Student: The target is N-(5'-phosphoribosyl)anthranilate isomerase from Bacteroidota: MKVKICGMKYERNIAEVSALSPDFMGFIFYPKSKRFVGLDFERQHIQNIDPRIRKVAVFVNAHVNEVVEFSRIYGISTVQLHGDESPEFCTEIKKEGFSIIKAFGVDENFDFESLKAFEDVVDFFLFDTKTINYGGSGKTFGWDILNKYQLSKPFFLSGGLDVENLEKARELNHSQLYAVDLNSKFEIEPGIKNVELLEKALKNIRE

The starting design is a 69-residue minibinder: MTKEELDRAIEDTLVLTEIALRSGDRDLILDLTLEILMLRYQFYEEHPDYNDGGYGGQSNPKKFDPDSI

Co-folded model of the target and the binder:
């Protein structure tokens, strides 16, 4: 099972997390987020990341050209679209040569049939289960609804993952579960990851 | 401004960003990036109930939560 660490912001913390060798590192270009990379974010903050780590630029309902130009400025070739982006939007981004993670908020009422329209225009899905969790740590998660996902496209599991429920995510044993996405529950404060906690989580996943 | 005016202003700024990228003018690229972000902030201040949409890639009655990312 692969690991994405999202919401990276500060150069020193980026370097510390990169040293843990996650499979993906996420950078948020959505100004409403507490983990927005900030107006002083620079390409050199991420140029020294181990090239085996895939960098991901995260957007919410940005314009096609905005996604393309911001990603190119920072040398990022994988984008995460976390808003209401259509299959046609994804097609335009794919034409520009990007790998695409398309995120969906998943709850009891989510229409998994709607994913068919995206299947040929994205590389991964991401299922954000935060609405099920309501931010609860150590709570029982309603991930059973993911059994309704029957397509072959690999997905990231996201939304309130912590040390305790991450162990349960390993036991989920869904054939299409590609990676877990770690963010807010692994922070000292928004945009600053707790490196010791992440190191513990990575050792447990890699066992 | 309207949503259409916002989109046009962002597109015009992105054209300038492409030119700045070709010239390698780092300070100009960063200034234009800031301008796009400030245009979005201005729009949201003028339309506090504007729906950015939700998860799912379709209209969804649930509001998007910025703390989900």
């Amino acid at each position: 099972m692969k690991v994405k660490i999202c919401g990276m912001k500060y150069e020193r913390n980026i370097a510390e997390v990169s040293a843990l060798s996650p499979d993906f590192m996420g950078f948020i270009f959505y100004p409403k987020s507490k983990r927005f990379v900030g107006l002083d974010f620079e390409r050199q903050h991420i140029q020294n990341i181990d090239p085996r780590i895939r960098k991901v630029a995260v957007f919410v309902n940005a314009h096609v050209n905005e996604v393309v130009e911001f990603s190119r400025i920072y040398g990022i070739s994988t984008v995460q679209l976390h808003g209401d982006e259509s299959p046609e939007f994804c097609t335009e981004i794919k034409k520009e040569g990007f790998s695409i993670i398309k995120a969906f908020g998943v709850d009891e009422n989510f229409d998994f049939e709607s994913l068919k329209a995206f299947e040929d225009v994205v590389d991964f899905f991401l299922f954000d289960t935060k609405t099920i969790n309501y931010g609860g740590s150590g709570k029982t998660f309603g991930w059973d609804i993911l059994n309704k996902y029957q397509l072959s496209k690999p997905f990231f599991l996201s939304g309130g993952l912590d040390v305790e429920n991450l162990e349960k995510a390993r036991e989920l044993n869904h054939s299409q579960l590609y990676a877990v996405d770690l963010n807010s529950k692994f922070e000292i404060e928004p945009g600053i990851k707790n490196v010791e906690l992440l190191e513990k989580a990575l050792k447990n996943i890699r066992e | 401004m309207t949503k259409e005016e916002l989109d046009r202003a962002i597109e015009d700024t992105l054209v300038l960003t492409e030119i700045a990228l070709r010239s390698g003018d780092r300070d100009l690229i960063l200034d234009l990036t800031l301008e796009i972000l400030m245009l979005r902030y201005q729009f949201y201040e003028e339309h506090p109930d504007y729906n950015d949409g939700g998860y799912g890639g379709q209209s969804n009655p649930k509001k998007f939560d910025p703390d989900s990312i």

How does it sit on the target?

Tutor: Every structure and every effect of a mutation here is computed, not measured. The binder's second helix lays I29, T33 and I36 against a helical patch around target F70 and I73, while binder R40 forms a salt bridge with target E66. A long binder loop follows, setting Y55 against target H82 and F104 and the terminal I69 against target I28 and H82.

Student: Tell me whether Y44T/G57E leaves binding better or worse than the start.

Tutor: Neither; predicted binding looks about equal. Binder position 44 rests on target K32 as either tyrosine or threonine, and position 57 goes from grazing the target to having no stable contact. The start remains the running best.

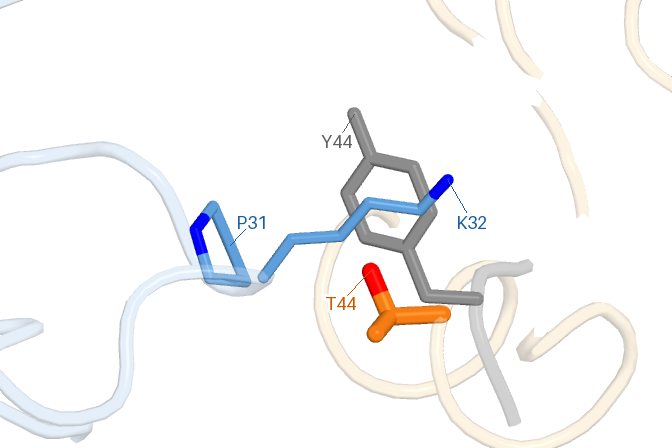
Y44T near target P31 and K32, with the old side chain gray, the new one orange and target residues blue. Dashes in these pictures mark polar contacts in a single prediction; a bond that most other predictions lack is treated as absent in the text.

Student: What is the impact of R26K on binding strength?

Tutor: Predicted strength decreases. R26, in the binder's second helix, only brushes target R43, and the lysine design cannot be placed reliably. So faint a contact doesn't explain the loss.

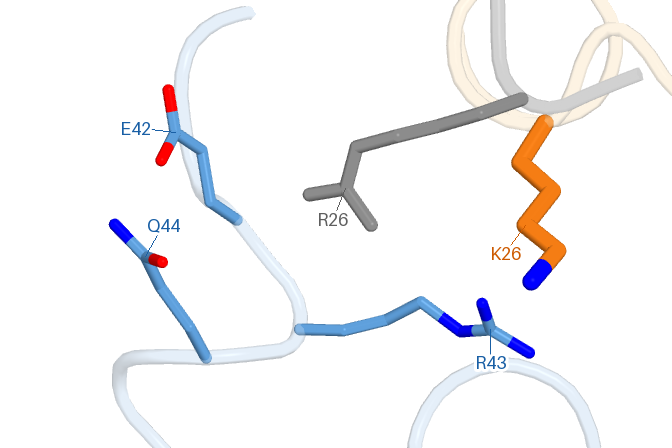
R26K with target E42, R43 and Q44.

Student: Claim: the D67P design and the running best bind about equally. True or false?

Tutor: False; it is predicted to bind better and becomes the running best. Binder D67 has a salt bridge to target K34 and a backbone hydrogen bond to target K130, whereas proline lies against target D128. Binder S68 gains a backbone hydrogen bond to target N183, and binder I69 reaches target V58. Proline may stiffen the tail in a useful shape, outweighing the bonds lost.

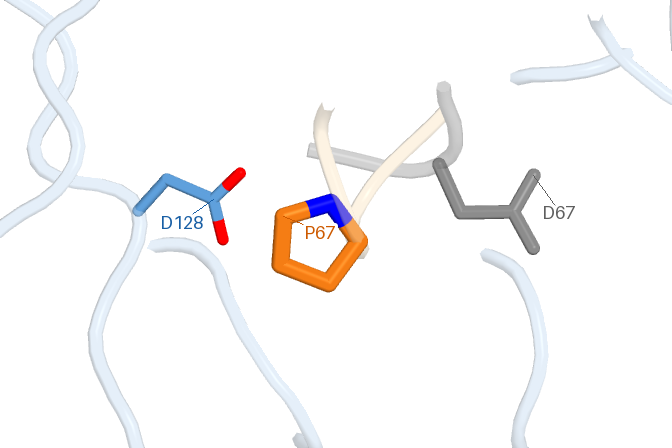
D67P beside target D128.

Student: Should D52M/P67I bind worse than the running best?

Tutor: Yes, it is expected to bind worse. It replaces an aspartate that hydrogen-bonds to target Y30 and the proline resting on target D128. No reliable pose emerges, and neither mutation can be blamed alone.

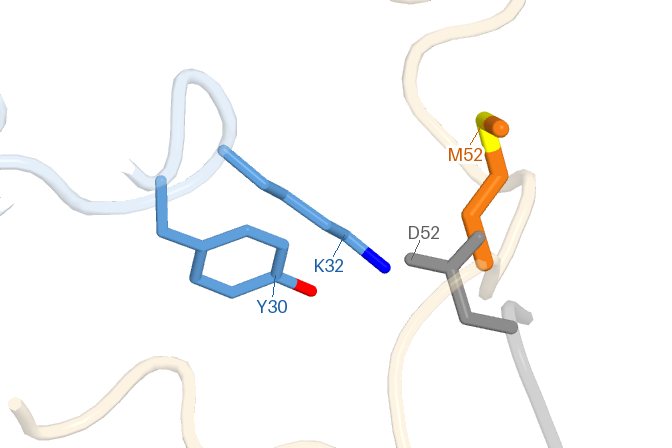
D52M with target Y30 and K32.

Student: Does R40G/D52S leave binding better or worse?

Tutor: Worse, by prediction. The salt bridge to target E66 and the hydrogen bond to target Y30 both disappear, neither new residue holds a contact, and the binder sits differently. This design alone cannot separate the two effects.

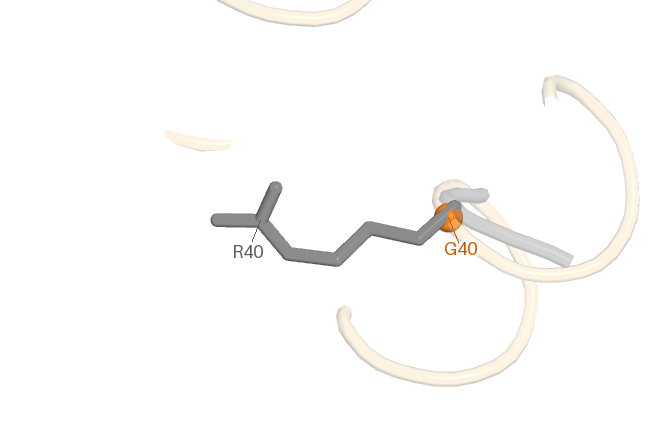
R40G, with the old binder overlaid on the new pose and no target residue close enough to draw.

Student: Identify the impact of I69Q on binding strength.

Tutor: Modelled strength decreases. Binder I69 nestles against target I28, V58 and H82, with a backbone hydrogen bond to target S33. Glutamine merely skims other residues, and binder P67 loses target D128. A polar amide probably suits this largely greasy site poorly.

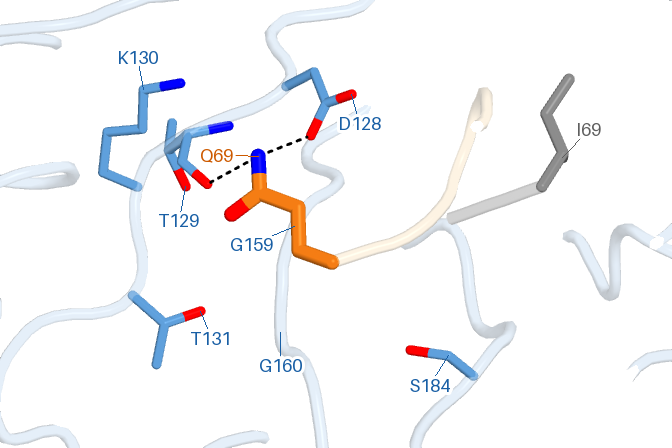
I69Q among target D128, K130, G160 and S184.

Student: True or false: D52S alone binds about as well as the running best.

Tutor: True, the predictions are about equal, so D52 stays. Serine preserves the hydrogen bond to target Y30, suggesting that the charge is dispensable. It also points to R40G as the likely trouble in the earlier pair.

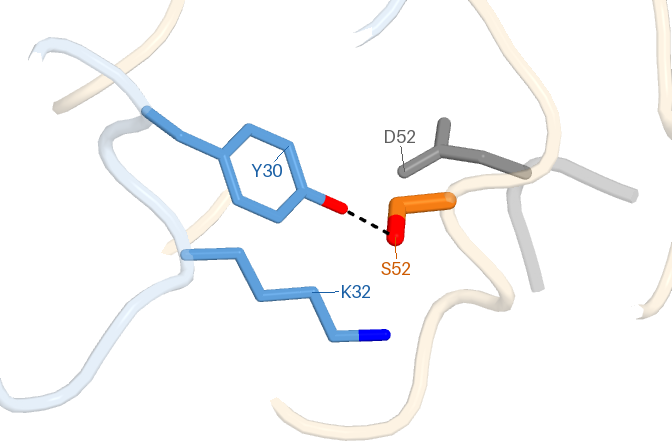
D52S with target Y30 and K32.

Student: In deciding what to keep, should we expect G54K/I69L to bind worse?

Tutor: Yes, the prediction is far worse, with no dependable pose. Binder G54 hardly meets target D84, while binder I69 occupies the site at target I28 and V58. Losing glycine's flexibility or isoleucine's shape could each matter, but the mutations come together.

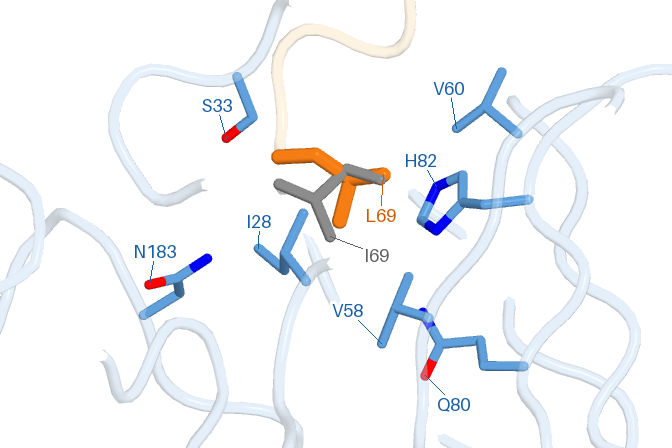
I69L among target I28, S33, V58 and H82.

Student: Tell me whether L34K makes binding better or worse.

Tutor: Better in the prediction, so it joins D67P in the running best. The leucine, in the binder's second helix, touches target F70; lysine instead lies loosely near target L39 and E42. A positive charge near that glutamate may help, though the contact is marginal. Binder I36 now meets target F70, and binder I29 meets target I73.

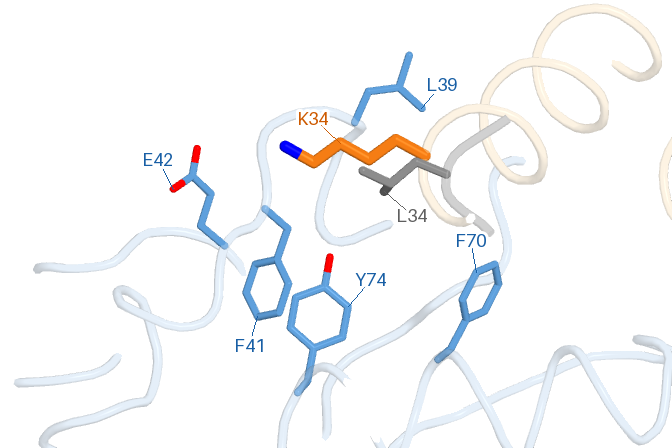
L34K with target L39, E42 and F70.

Student: How does R40M affect binding strength?

Tutor: Computed strength falls sharply. Methionine keeps the contact with target P31 and adds target F70, but cannot form the salt bridge to target E66. Nonpolar packing seems a poor substitute for that charge pair.

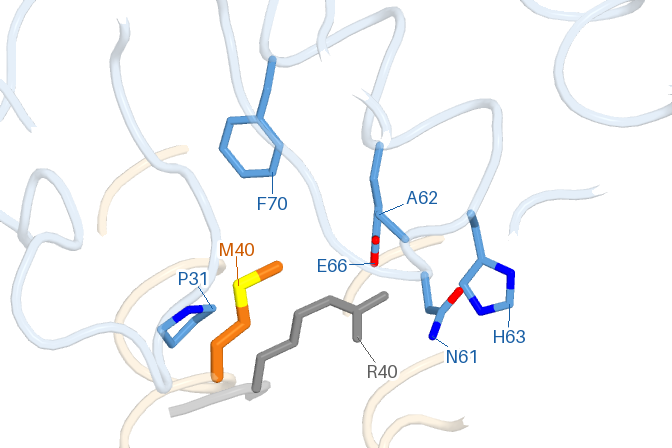
R40M with target P31, E66 and F70.

Student: Claim: I29A and the running best bind about equally.

Tutor: False; it is predicted to bind far better and is carried forward. Alanine touches target I73 just as isoleucine does. Meanwhile binder L21 gains target I73, binder L30 gains target Y74, and binder G56 makes a backbone hydrogen bond with target G83. The smaller side chain plausibly lets both helices settle more snugly.

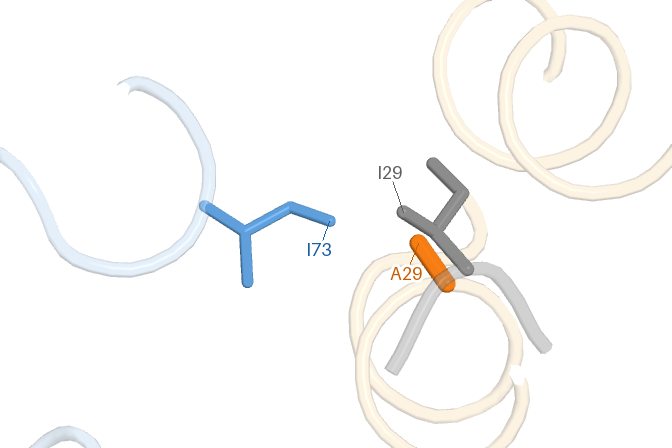
I29A beside target I73.

Student: Should R40Y bind worse than the running best?

Tutor: Yes, the modelled binding is worse. Tyrosine still touches target P31 and hydrogen-bonds to target E66, but a neutral hydroxyl apparently cannot match arginine's salt bridge.

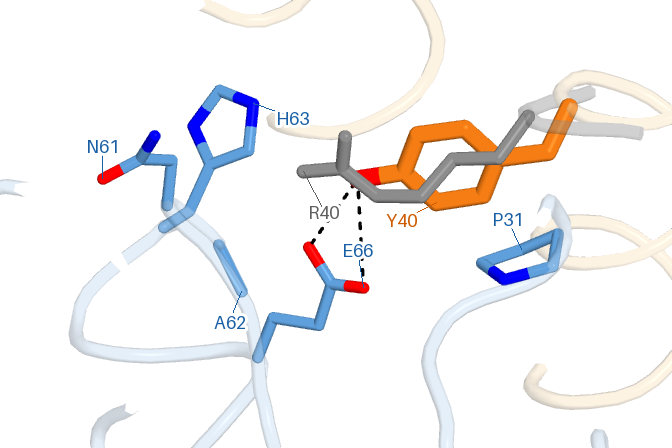
R40Y with target P31, H63 and E66.

Student: Is binding better or worse with E18D?

Tutor: Neither; it is predicted to be about equal, and E18 stays. Either acid, on the binder's first helix, sits close to target E69, so shortening the side chain leaves like charges together.

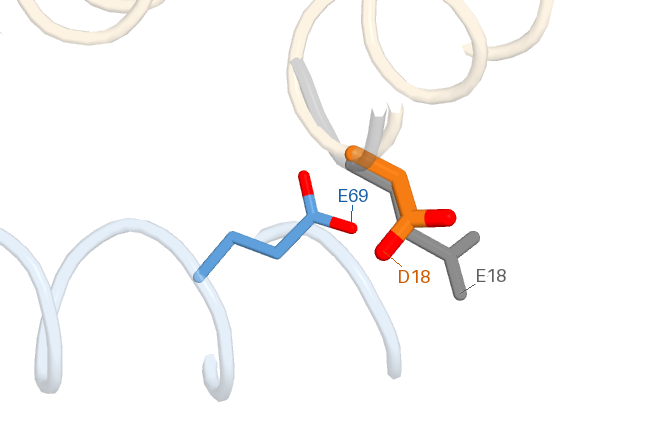
E18D beside target E69.

Student: Identify the impact of R40N.

Tutor: Predicted binding strength decreases. Asparagine also trades the salt bridge with target E66 for a neutral hydrogen bond, and binder A29 loses target I73. Charge, and perhaps reach, seems to matter here.

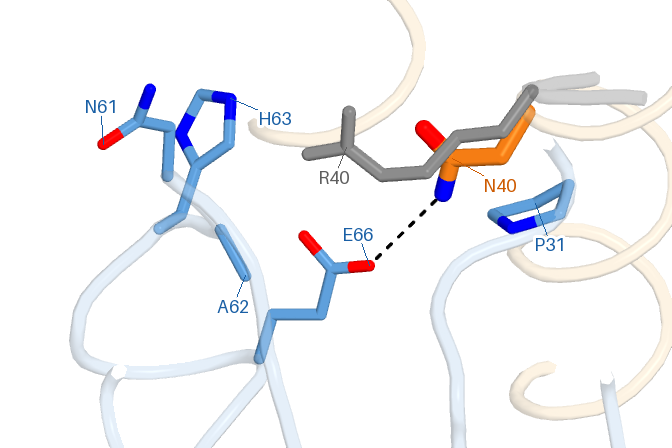
R40N with target P31, H63 and E66.

Student: True or false: L21R/Y41I and the running best bind about equally.

Tutor: False; it is expected to bind better and becomes the running best. Binder L21 simply rests on target E69 and I73. Arginine keeps target I73 and forms a salt bridge with target E69, despite approaching the positive target R72. At binder position 41, isoleucine retains target P31 and adds target L39. Either mutation, or both, could supply the gain.

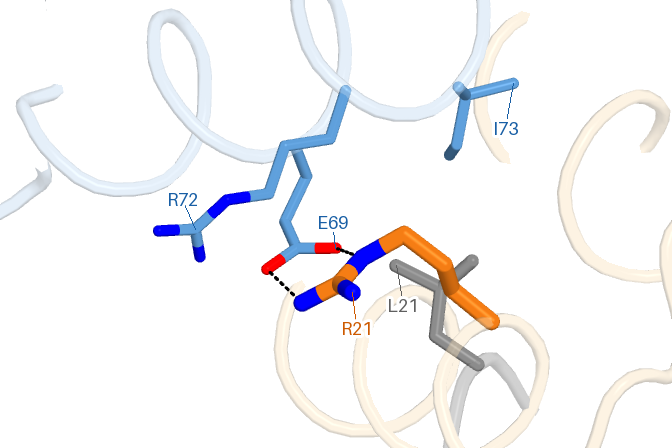
L21R with target E69, R72 and I73.

Student: Should we expect L30M to bind worse?

Tutor: No, about the same by prediction, so L30 stays. Leucine contacts target Y74, and methionine also reaches target R43 and I73, without evident benefit.

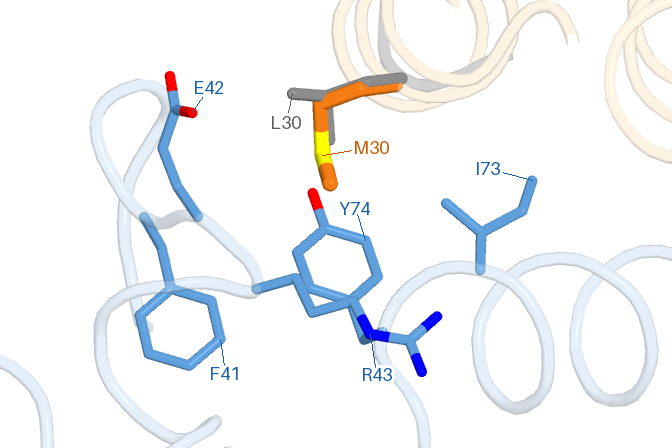
L30M with target R43, I73 and Y74.

Student: Which design comes out best overall?

Tutor: The one carrying L21R/I29A/L34K/Y41I/D67P, predicted to bind far better than the start: MTKEELDRAIEDTLVLTEIARRSGDRDLALDLTKEILMLRIQFYEEHPDYNDGGYGGQSNPKKFDPPSI

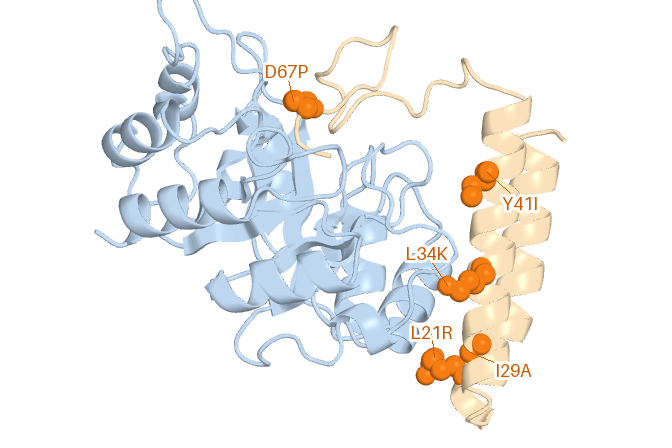
The final complex, with the target pale blue, the binder pale orange and side chains that differ from the start as orange spheres.

Student: What does this target want from a binder?

Tutor: The predictions favor positive side chains facing the target's glutamates. Binder R40 against target E66 is the clearest case, and in the confidently modelled final complex binder R21 pairs with target E69 and binder K34 with target E42. They also favor a small residue at binder position 29 against target I73, with binder L30, I36, L37 and I41 covering the nonpolar surface of target Y74, F70 and L39.

In the binder's loop, they favor proline at 67, isoleucine at 69 and a hydrogen-bonding residue at 52. They argue against neutral replacements at binder position 40, glutamine at 69 and, for unclear reasons, lysine at 26.